The target is a GIY-YIG nuclease family protein from the PVC group of bacteria, and the binder is a 126-residue nanobody. Every structure and every effect on binding described here is computed, and none is measured.

Target sequence: MARVSLSESISASDPRPAAYALLSASRQYIYKGACRNLKERLRDHQAGRCPKTRHRRPLELLHFEYCRDYSEALKMETFLKSGQGRKMLKSLLSE

Starting nanobody: EVQLVESGGGLVQAGDSLRLSCTASGRDLVILRAAWFRQAPGKEREFVSVIRLVLGSTDYADSVRGRFSISADSAKNTVYLQMNSLKPEDTAVYYCAVAQRSSGELRMKESEADHWGQGTQVTVSS

Predicted structure:
Amino acid sequence: MARVSLSESISASDPRPAAYALLSASRQYIYKGACRNLKERLRDHQAGRCPKTRHRRPLELLHFEYCRDYSEALKMETFLKSGQGRKMLKSLLSE
Amino acid sequence: EVQLVESGGGLVQAGDSLRLSCTASGRDLVILRAAWFRQAPGKEREFVSVIRLVLGSTDYADSVRGRFSISADSAKNTVYLQMNSLKPEDTAVYYCAVAQRSSGELRMKESEADHWGQGTQVTVSS
């Protein structure tokens, strides 16, 4: 499956709470986060306003899930940071 | 390889209840969502219900909301569909589906399903 640029992901995303994972250009780093507004948060990452990902750009949106509210997004982020979450995310890297 | 086995289908009368089960087996399975779909004769397969396994969040097609309930037992790798107040219109082959990836939305699209069961027949007579 062809990869989608972060700009395309921002265009397609909604301003909704979400948990998400970003893949670095090196493909060696996966950032996991939660946000109240996915569209704005992805814009922040693209613009270099997020210190932890600033020097790992360009970034790719590897995975995301819209949540009912920020509390759910935080719970899903905890899963993404777990061993099972890492395993799931790494499985998305194989084509 | 992941395998999904549905059970619990059968012939019942309008107003009856049935409980469908879907058990997953296979090595190193990380499933994010499990769903039920159904296909009536001569119709396209349609979404029935979904559960997000990590959070327990659920969604339902409008035609079944309030009558059907999806649940999961992670210890048994099993997802259930409790079907109450069955109607002849619920007659269909019911399919279990799972997804390891998501387009972001809770409701599962048919194209997002990674694995499908073979289906179980539910027939509701008047």

Residues are numbered sequentially along each chain, without an antibody numbering scheme.

The starting design lies across a helical surface and a neighbouring strand. In the binder's CDR1, D28 forms a salt bridge with target K87, V30 rests on K87 and M88, and L32 on F79 and M88. In CDR2, R52 pairs with target E65 and E72, hydrogen bonds to the Y66 backbone and touches M76. Binder V54 and L55 cover the helix from E72 to F79, and S57 hydrogen bonds to E72. In CDR3, R101 leans on target L92, G104 bonds backbone to backbone with Y66, and E105 pairs with R16, close to the like-charged D14.

Each mutant is compared with the parent, the best design so far. All substitutions are in the binder.

How do V to E at position 30 and S to T at position 102 change predicted affinity?

Result: They probably lower it. In CDR1, E30 keeps the valine's contact with target M88 but loses K87, despite their opposite charges. In CDR3, T102 sits more firmly on target H63 and E65 than serine does, yet the pair is a net loss.

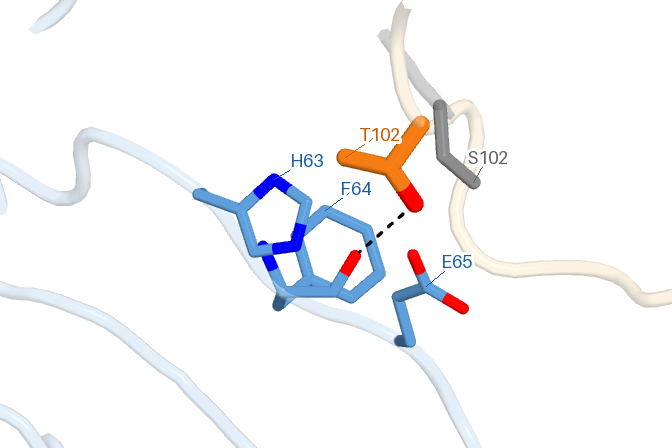
S to T at binder position 102 beside target H63, F64 and E65, with the old side chain gray, the new one orange and target residues blue. These views use one predicted model apiece and draw its polar contacts as dashes; the text counts only contacts that most of the models share.

True or false: V to G at position 30 with R to V at position 52 would cost predicted binding.

Result: True, and the modelled loss is large. G30 only grazes target F79, Q84 and M88. V52 has neither the charge nor the reach of arginine, and loses the salt bridges to target E65 and E72 and the bond to Y66. New hydrogen bonds from binder D28 and S102 do not compensate.

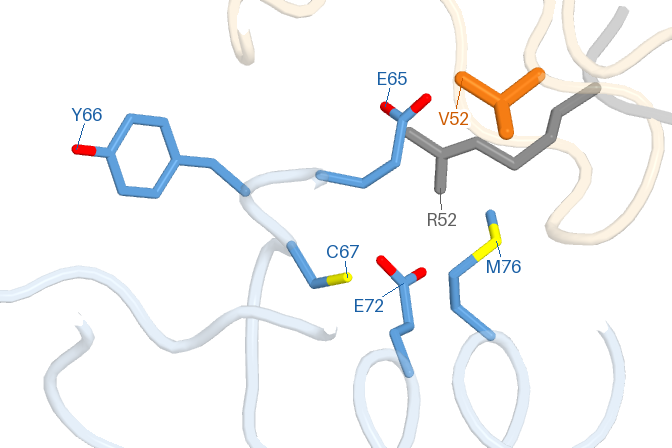
R to V at position 52, with target E65, Y66, E72 and M76.

How do G to Y at position 104 and E to F at position 105 alter recognition of the target?

Result: Predicted recognition worsens sharply, and no reliable pose emerges. In the parent, this stretch of CDR3 holds target Y66 and R16. Phenylalanine cannot make the R16 salt bridge, and tyrosine may crowd the close backbone approach that glycine allows.

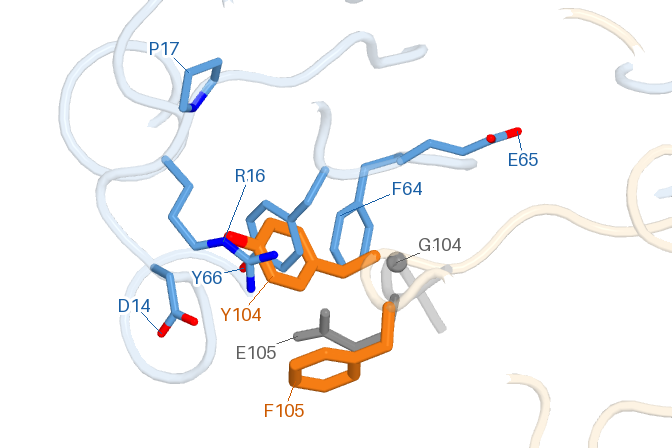
G to Y at position 104 and E to F at position 105, laid onto the parent's pose near target D14, R16 and Y66.

What do L to P at position 32 and G to D at position 104 do to predicted affinity?

Result: They probably lower it greatly. P32 keeps target M88 but loses F79, and nearby binder V30 comes off K87 and M88. D104 touches Y66 and gains a backbone hydrogen bond involving target R16, but the backbone pairing with Y66 is gone.

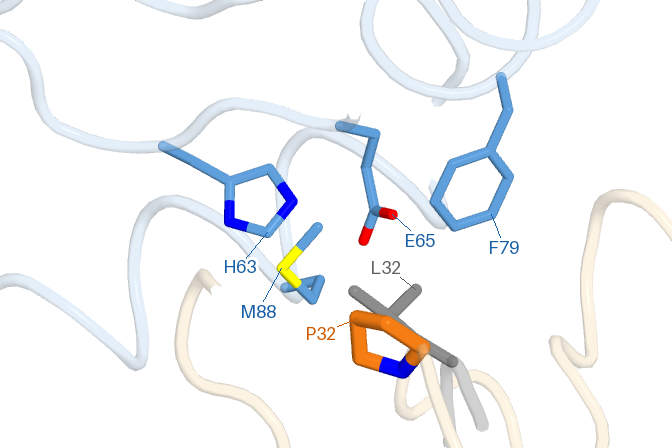
L to P at position 32, with target F79 and M88.

True or false: V to Q at position 54 with S to H at position 103 would cost predicted binding.

Result: False; binding is predicted to improve, and this mutant becomes the parent. In CDR2, Q54 keeps target F79 but gives up M76, while H103 in CDR3 only brushes F64, as serine does. The gain may be indirect: binder V30 now reaches F79, Q100 hydrogen bonds to target S91, and R101 pairs with E95.

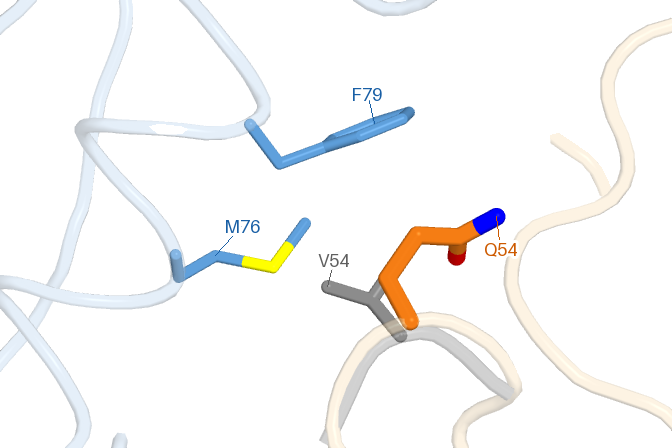
V to Q at position 54, with target M76 and F79.

How do L to S at position 29 and S to T at position 57 affect recognition?

Result: Recognition improves in the prediction, and both substitutions are carried forward. The contacts do not explain why. Position 29 in CDR1 has no stable target contact before or after, and T57 trades a hydrogen bond to target E72 for a light touch. Binder R52 regains M76 but loses its E72 salt bridge, and Q100 loses S91.

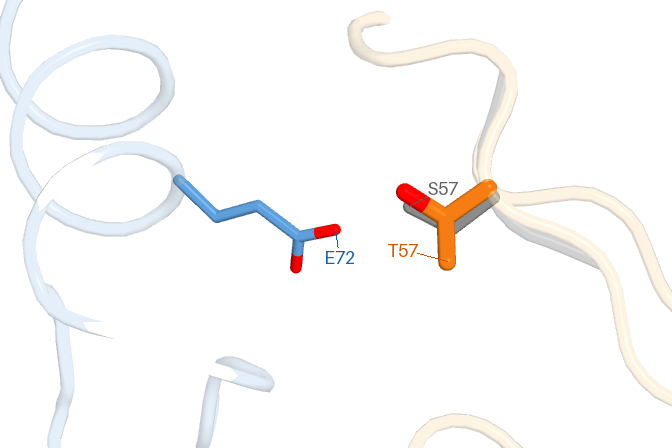
S to T at position 57, with target E72.

How do L to H at position 55 and R to A at position 101 change predicted affinity?

Result: They probably lower it steeply, leaving no trustworthy pose. The parent's L55 lies on target K75 and M76, which may suit leucine better than a polar ring. Alanine also removes the charge that pairs R101 with target E95.

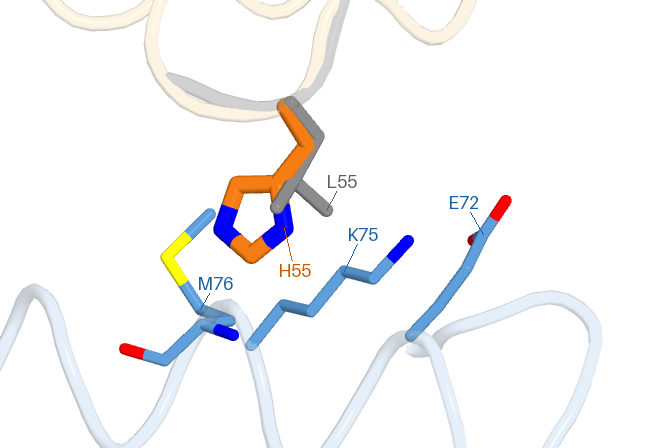
L to H at position 55, laid onto the parent's pose beside target E72, K75 and M76.

True or false: L to D at position 32 with S to F at position 102 would cost predicted binding.

Result: True, the predicted loss is severe and the binder cannot be placed with confidence. Aspartate puts a charge where leucine meets the hydrophobic target residues F79 and M88. Phenylalanine may be too bulky where the small S102 sits against E65.

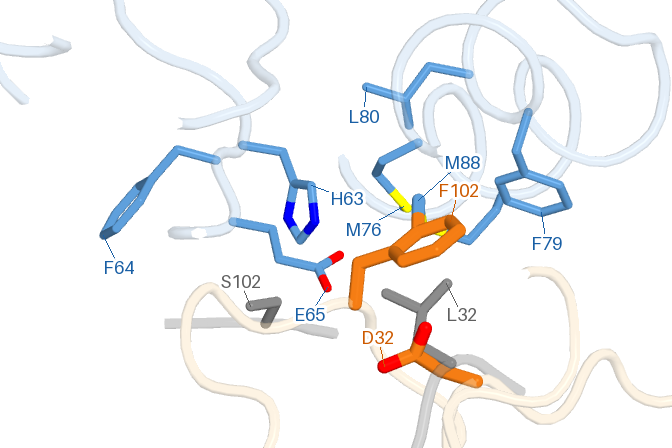
L to D at position 32 and S to F at position 102, with target H63, E65, F79 and M88.

How do Q to Y at position 54 and G to W at position 104 alter recognition?

Result: Modelled recognition is far worse, with no convincing pose. Tyrosine could in principle take over glutamine's contact with target F79. Tryptophan seems the likelier problem, since it adds a large ring where the binder's backbone meets that of Y66, but the effects are not separated.

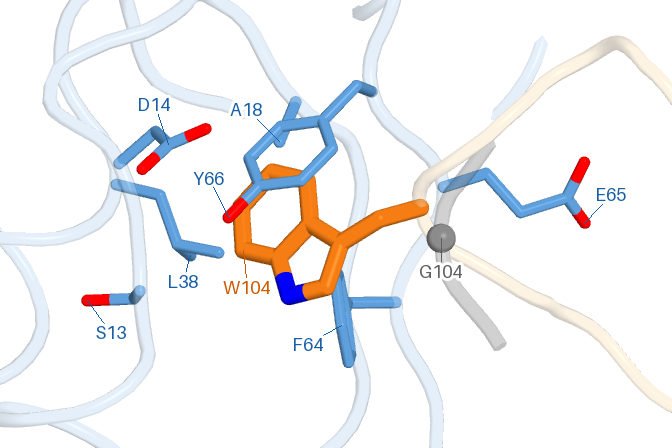
G to W at position 104, laid onto the parent's pose near target D14, F64, E65 and Y66.

What happens to predicted affinity with V to D at position 30 and L to F at position 32?

Result: It probably falls a long way, and the pose becomes uncertain. The parent's V30 nestles among target F79, Q84, K87 and M88, with L32 alongside. Burying aspartate there is likely costly, and phenylalanine, though hydrophobic, may not fit leucine's space.

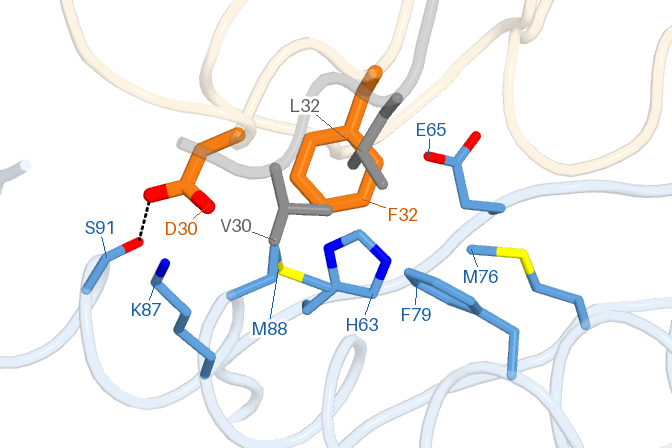
V to D at position 30 and L to F at position 32, with target F79, K87 and M88.

True or false: D to F at position 28, L to D at position 32 and G to Q at position 104 would together cost predicted binding.

Result: True, modelled binding drops heavily and no dependable pose remains. Each change plausibly disturbs an anchor: the salt bridge from D28 to target K87, the packing of L32 on F79 and M88, and the backbone bond from G104 to Y66.

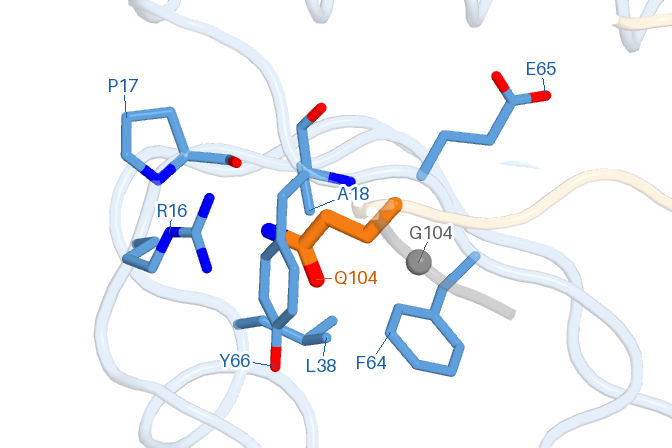
G to Q at position 104, laid onto the parent's pose near target R16, F64, E65 and Y66.

How do Q to N at position 54 and T to E at position 57 affect recognition?

Result: Recognition is predicted to be much worse, without a settled pose. The shorter asparagine may miss target F79, which glutamine reaches. Glutamate replaces a neutral residue beside target E72, where the like charges would probably repel.

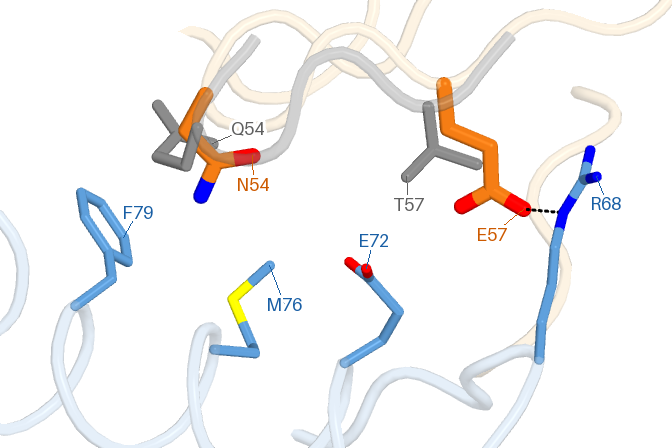
Q to N at position 54 and T to E at position 57, with target E72, M76 and F79.

How do L to P at position 55 and E to L at position 105 change predicted affinity?

Result: They probably reduce it greatly, and no credible pose is found. Proline removes the leucine lying on target K75 and M76 and may bend CDR2. L105 would relieve the like-charge pairing with target D14, but forfeits the salt bridge to R16.

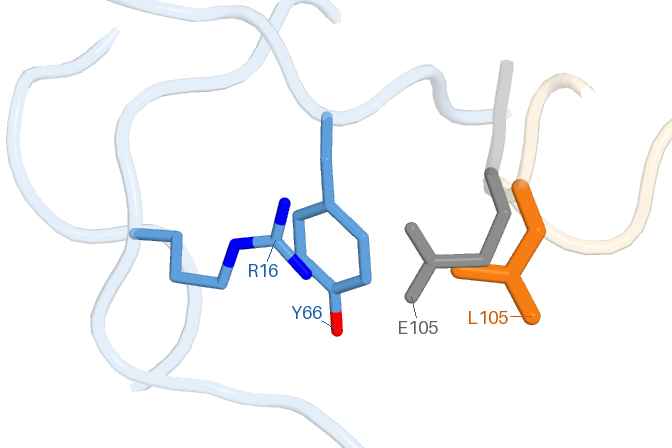
E to L at position 105, with target R16 and Y66.

True or false: L to N at position 32, R to N at position 52 and Q to H at position 54 would together cost predicted binding.

Result: True, predicted binding weakens. Both asparagines hydrogen bond to target E65, and H54 keeps F79. However, N32 and binder V30 lose F79, and N52 gives up arginine's salt bridge to E65, its bond to Y66 and its contact with M76. The neutral hydrogen bonds appear to be only a partial replacement.

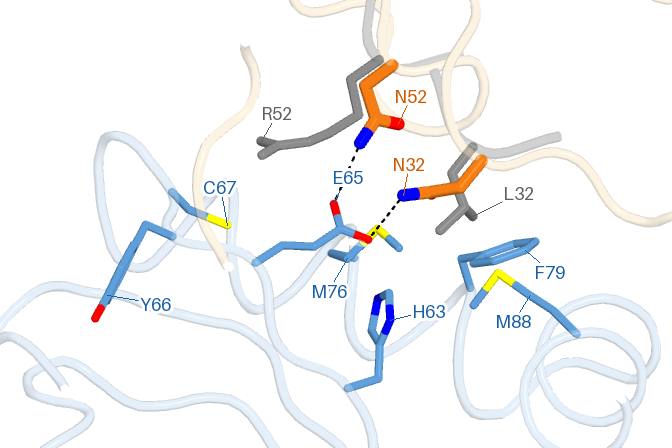
L to N at position 32 and R to N at position 52, with target E65, Y66, M76, F79 and M88.

How do L to H at position 32 and Q to M at position 54 alter recognition?

Result: Predicted recognition deteriorates badly, with no reliable placement. Both parent residues touch target F79. Methionine looks chemically compatible with that ring, while the rigid, polar histidine may fit poorly against F79 and M88. Neither can be blamed alone.

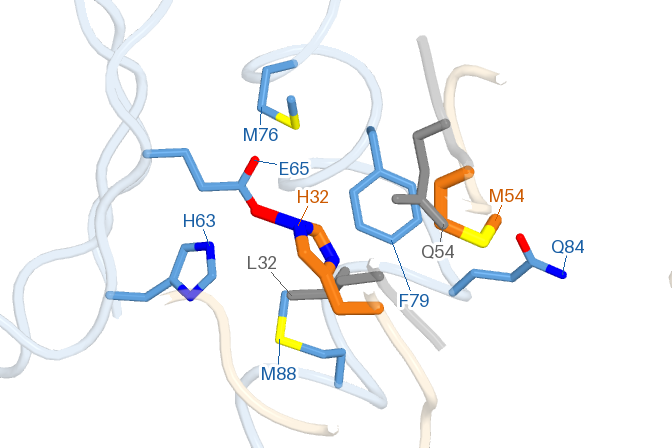
L to H at position 32 and Q to M at position 54, with target M76, F79 and M88.

What do D to L at position 28 and R to D at position 101 do to predicted affinity?

Result: They probably lower it substantially. L28 loses both the salt bridge and the backbone hydrogen bond to target K87. D101 touches target L92 but cannot pair with E95 as arginine does. Binder R52 recovers its bridge to E72, which is not enough.

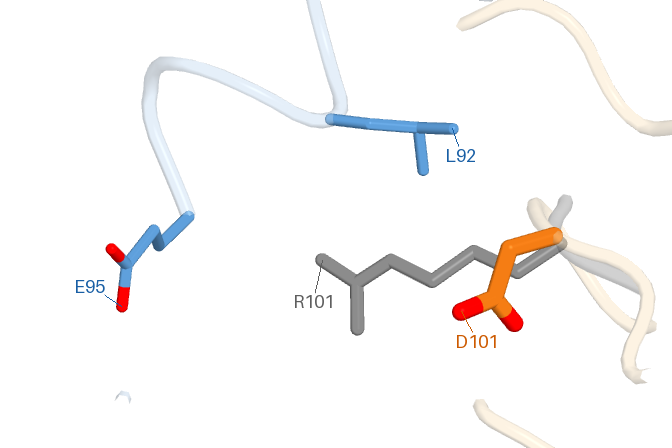
R to D at position 101, with target L92 and E95.

True or false: Q to D at position 100, M to L at position 108 and E to P at position 110 would together cost predicted binding.

Result: False; predicted binding rises, making this the new parent. These CDR3 positions hardly meet the target: 100 skims M88 before and after, and 108 and 110 make no lasting contact. Yet binder R33 gains a salt bridge to target E65, and R52 one to E72. A subtle reshaping of the loop might be responsible.

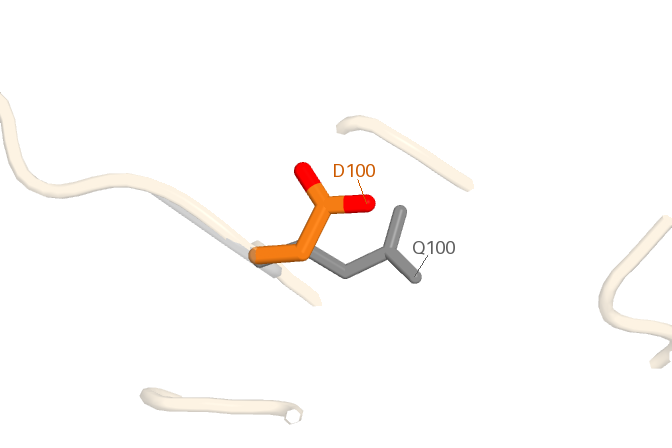
Q to D at position 100, with no target residue near enough to be drawn.

How do V to F at position 30 and G to F at position 104 affect recognition?

Result: Recognition is far poorer in the prediction, and the pose is unresolved. Valine already contacts target F79, Q84, K87 and M88, so a ring may overfill that site. At position 104, phenylalanine probably obstructs the backbone approach to Y66.

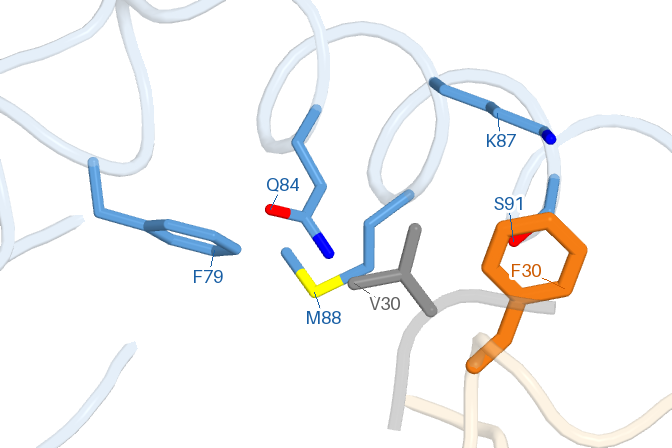
V to F at position 30, with target F79, Q84, K87 and M88.

How do D to S at position 28 and L to I at position 32 change predicted affinity?

Result: They probably lower it considerably, mild as they look. S28 only grazes target K87, losing the salt bridge and backbone bond. I32 keeps M88 but misses F79, perhaps because it branches closer to the backbone than leucine. Neighbouring binder R33 also loses its bridge to target E65.

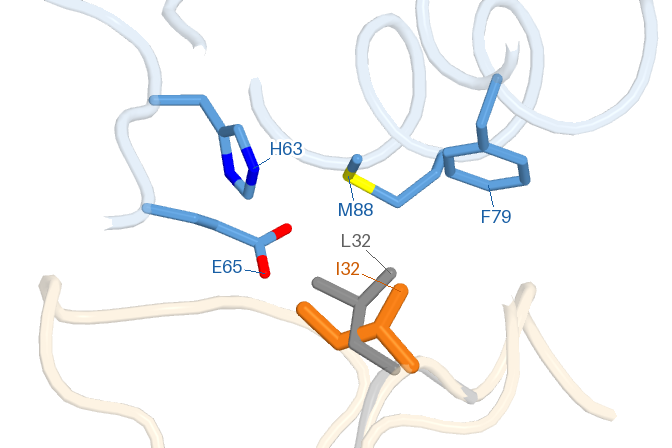
L to I at position 32, with target F79 and M88.

The best design overall carries S29, Q54, T57, D100, H103, L108 and P110. It is predicted to bind far better than the starting nanobody, with a confidently modelled interface.

Final nanobody: EVQLVESGGGLVQAGDSLRLSCTASGRDSVILRAAWFRQAPGKEREFVSVIRLQLGTTDYADSVRGRFSISADSAKNTVYLQMNSLKPEDTAVYYCAVADRSHGELRLKPSEADHWGQGTQVTVSS

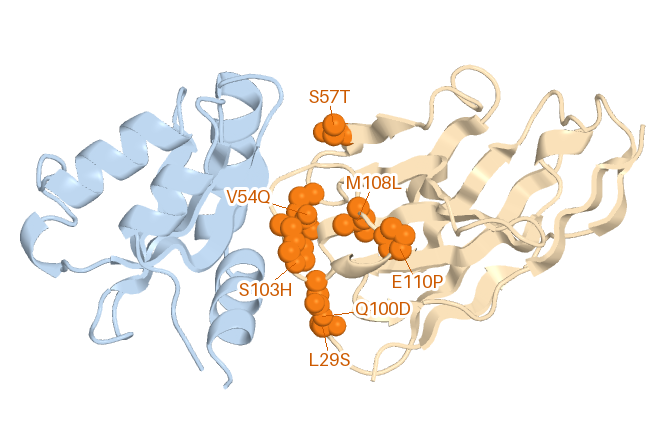
The final complex, with the target pale blue, the binder pale orange and side chains that differ from the start as orange spheres.

So what does this target want? Substitutions always come in groups here, so lessons about single positions are inferences. The predictions favor modest hydrophobic side chains on the target's helices: binder V30 and L32 against F79 and M88, and L55 against K75 and M76, with Q54 lying on M76 and F79.

Around that core they favor complementary charges: binder D28 for target K87, R33 for E65, R52 for E65 and E72, and E105 for R16. Binder R101 rests on L92, and in earlier parents pairs with E95. Small polar residues suit positions 57 and 102, which in the final model hydrogen bond to target E72 and the F64 backbone. Glycine is favored at 104, where the binder's backbone meets that of Y66.

The predictions argue against any side chain at 104, charges or rings at 30 and 32, an acid at 57, and giving up the salt bridges. Even isoleucine at 32 loses contact with F79. The predicted gains come from mutants that leave these anchors in place and vary positions at the rim of the interface or away from it.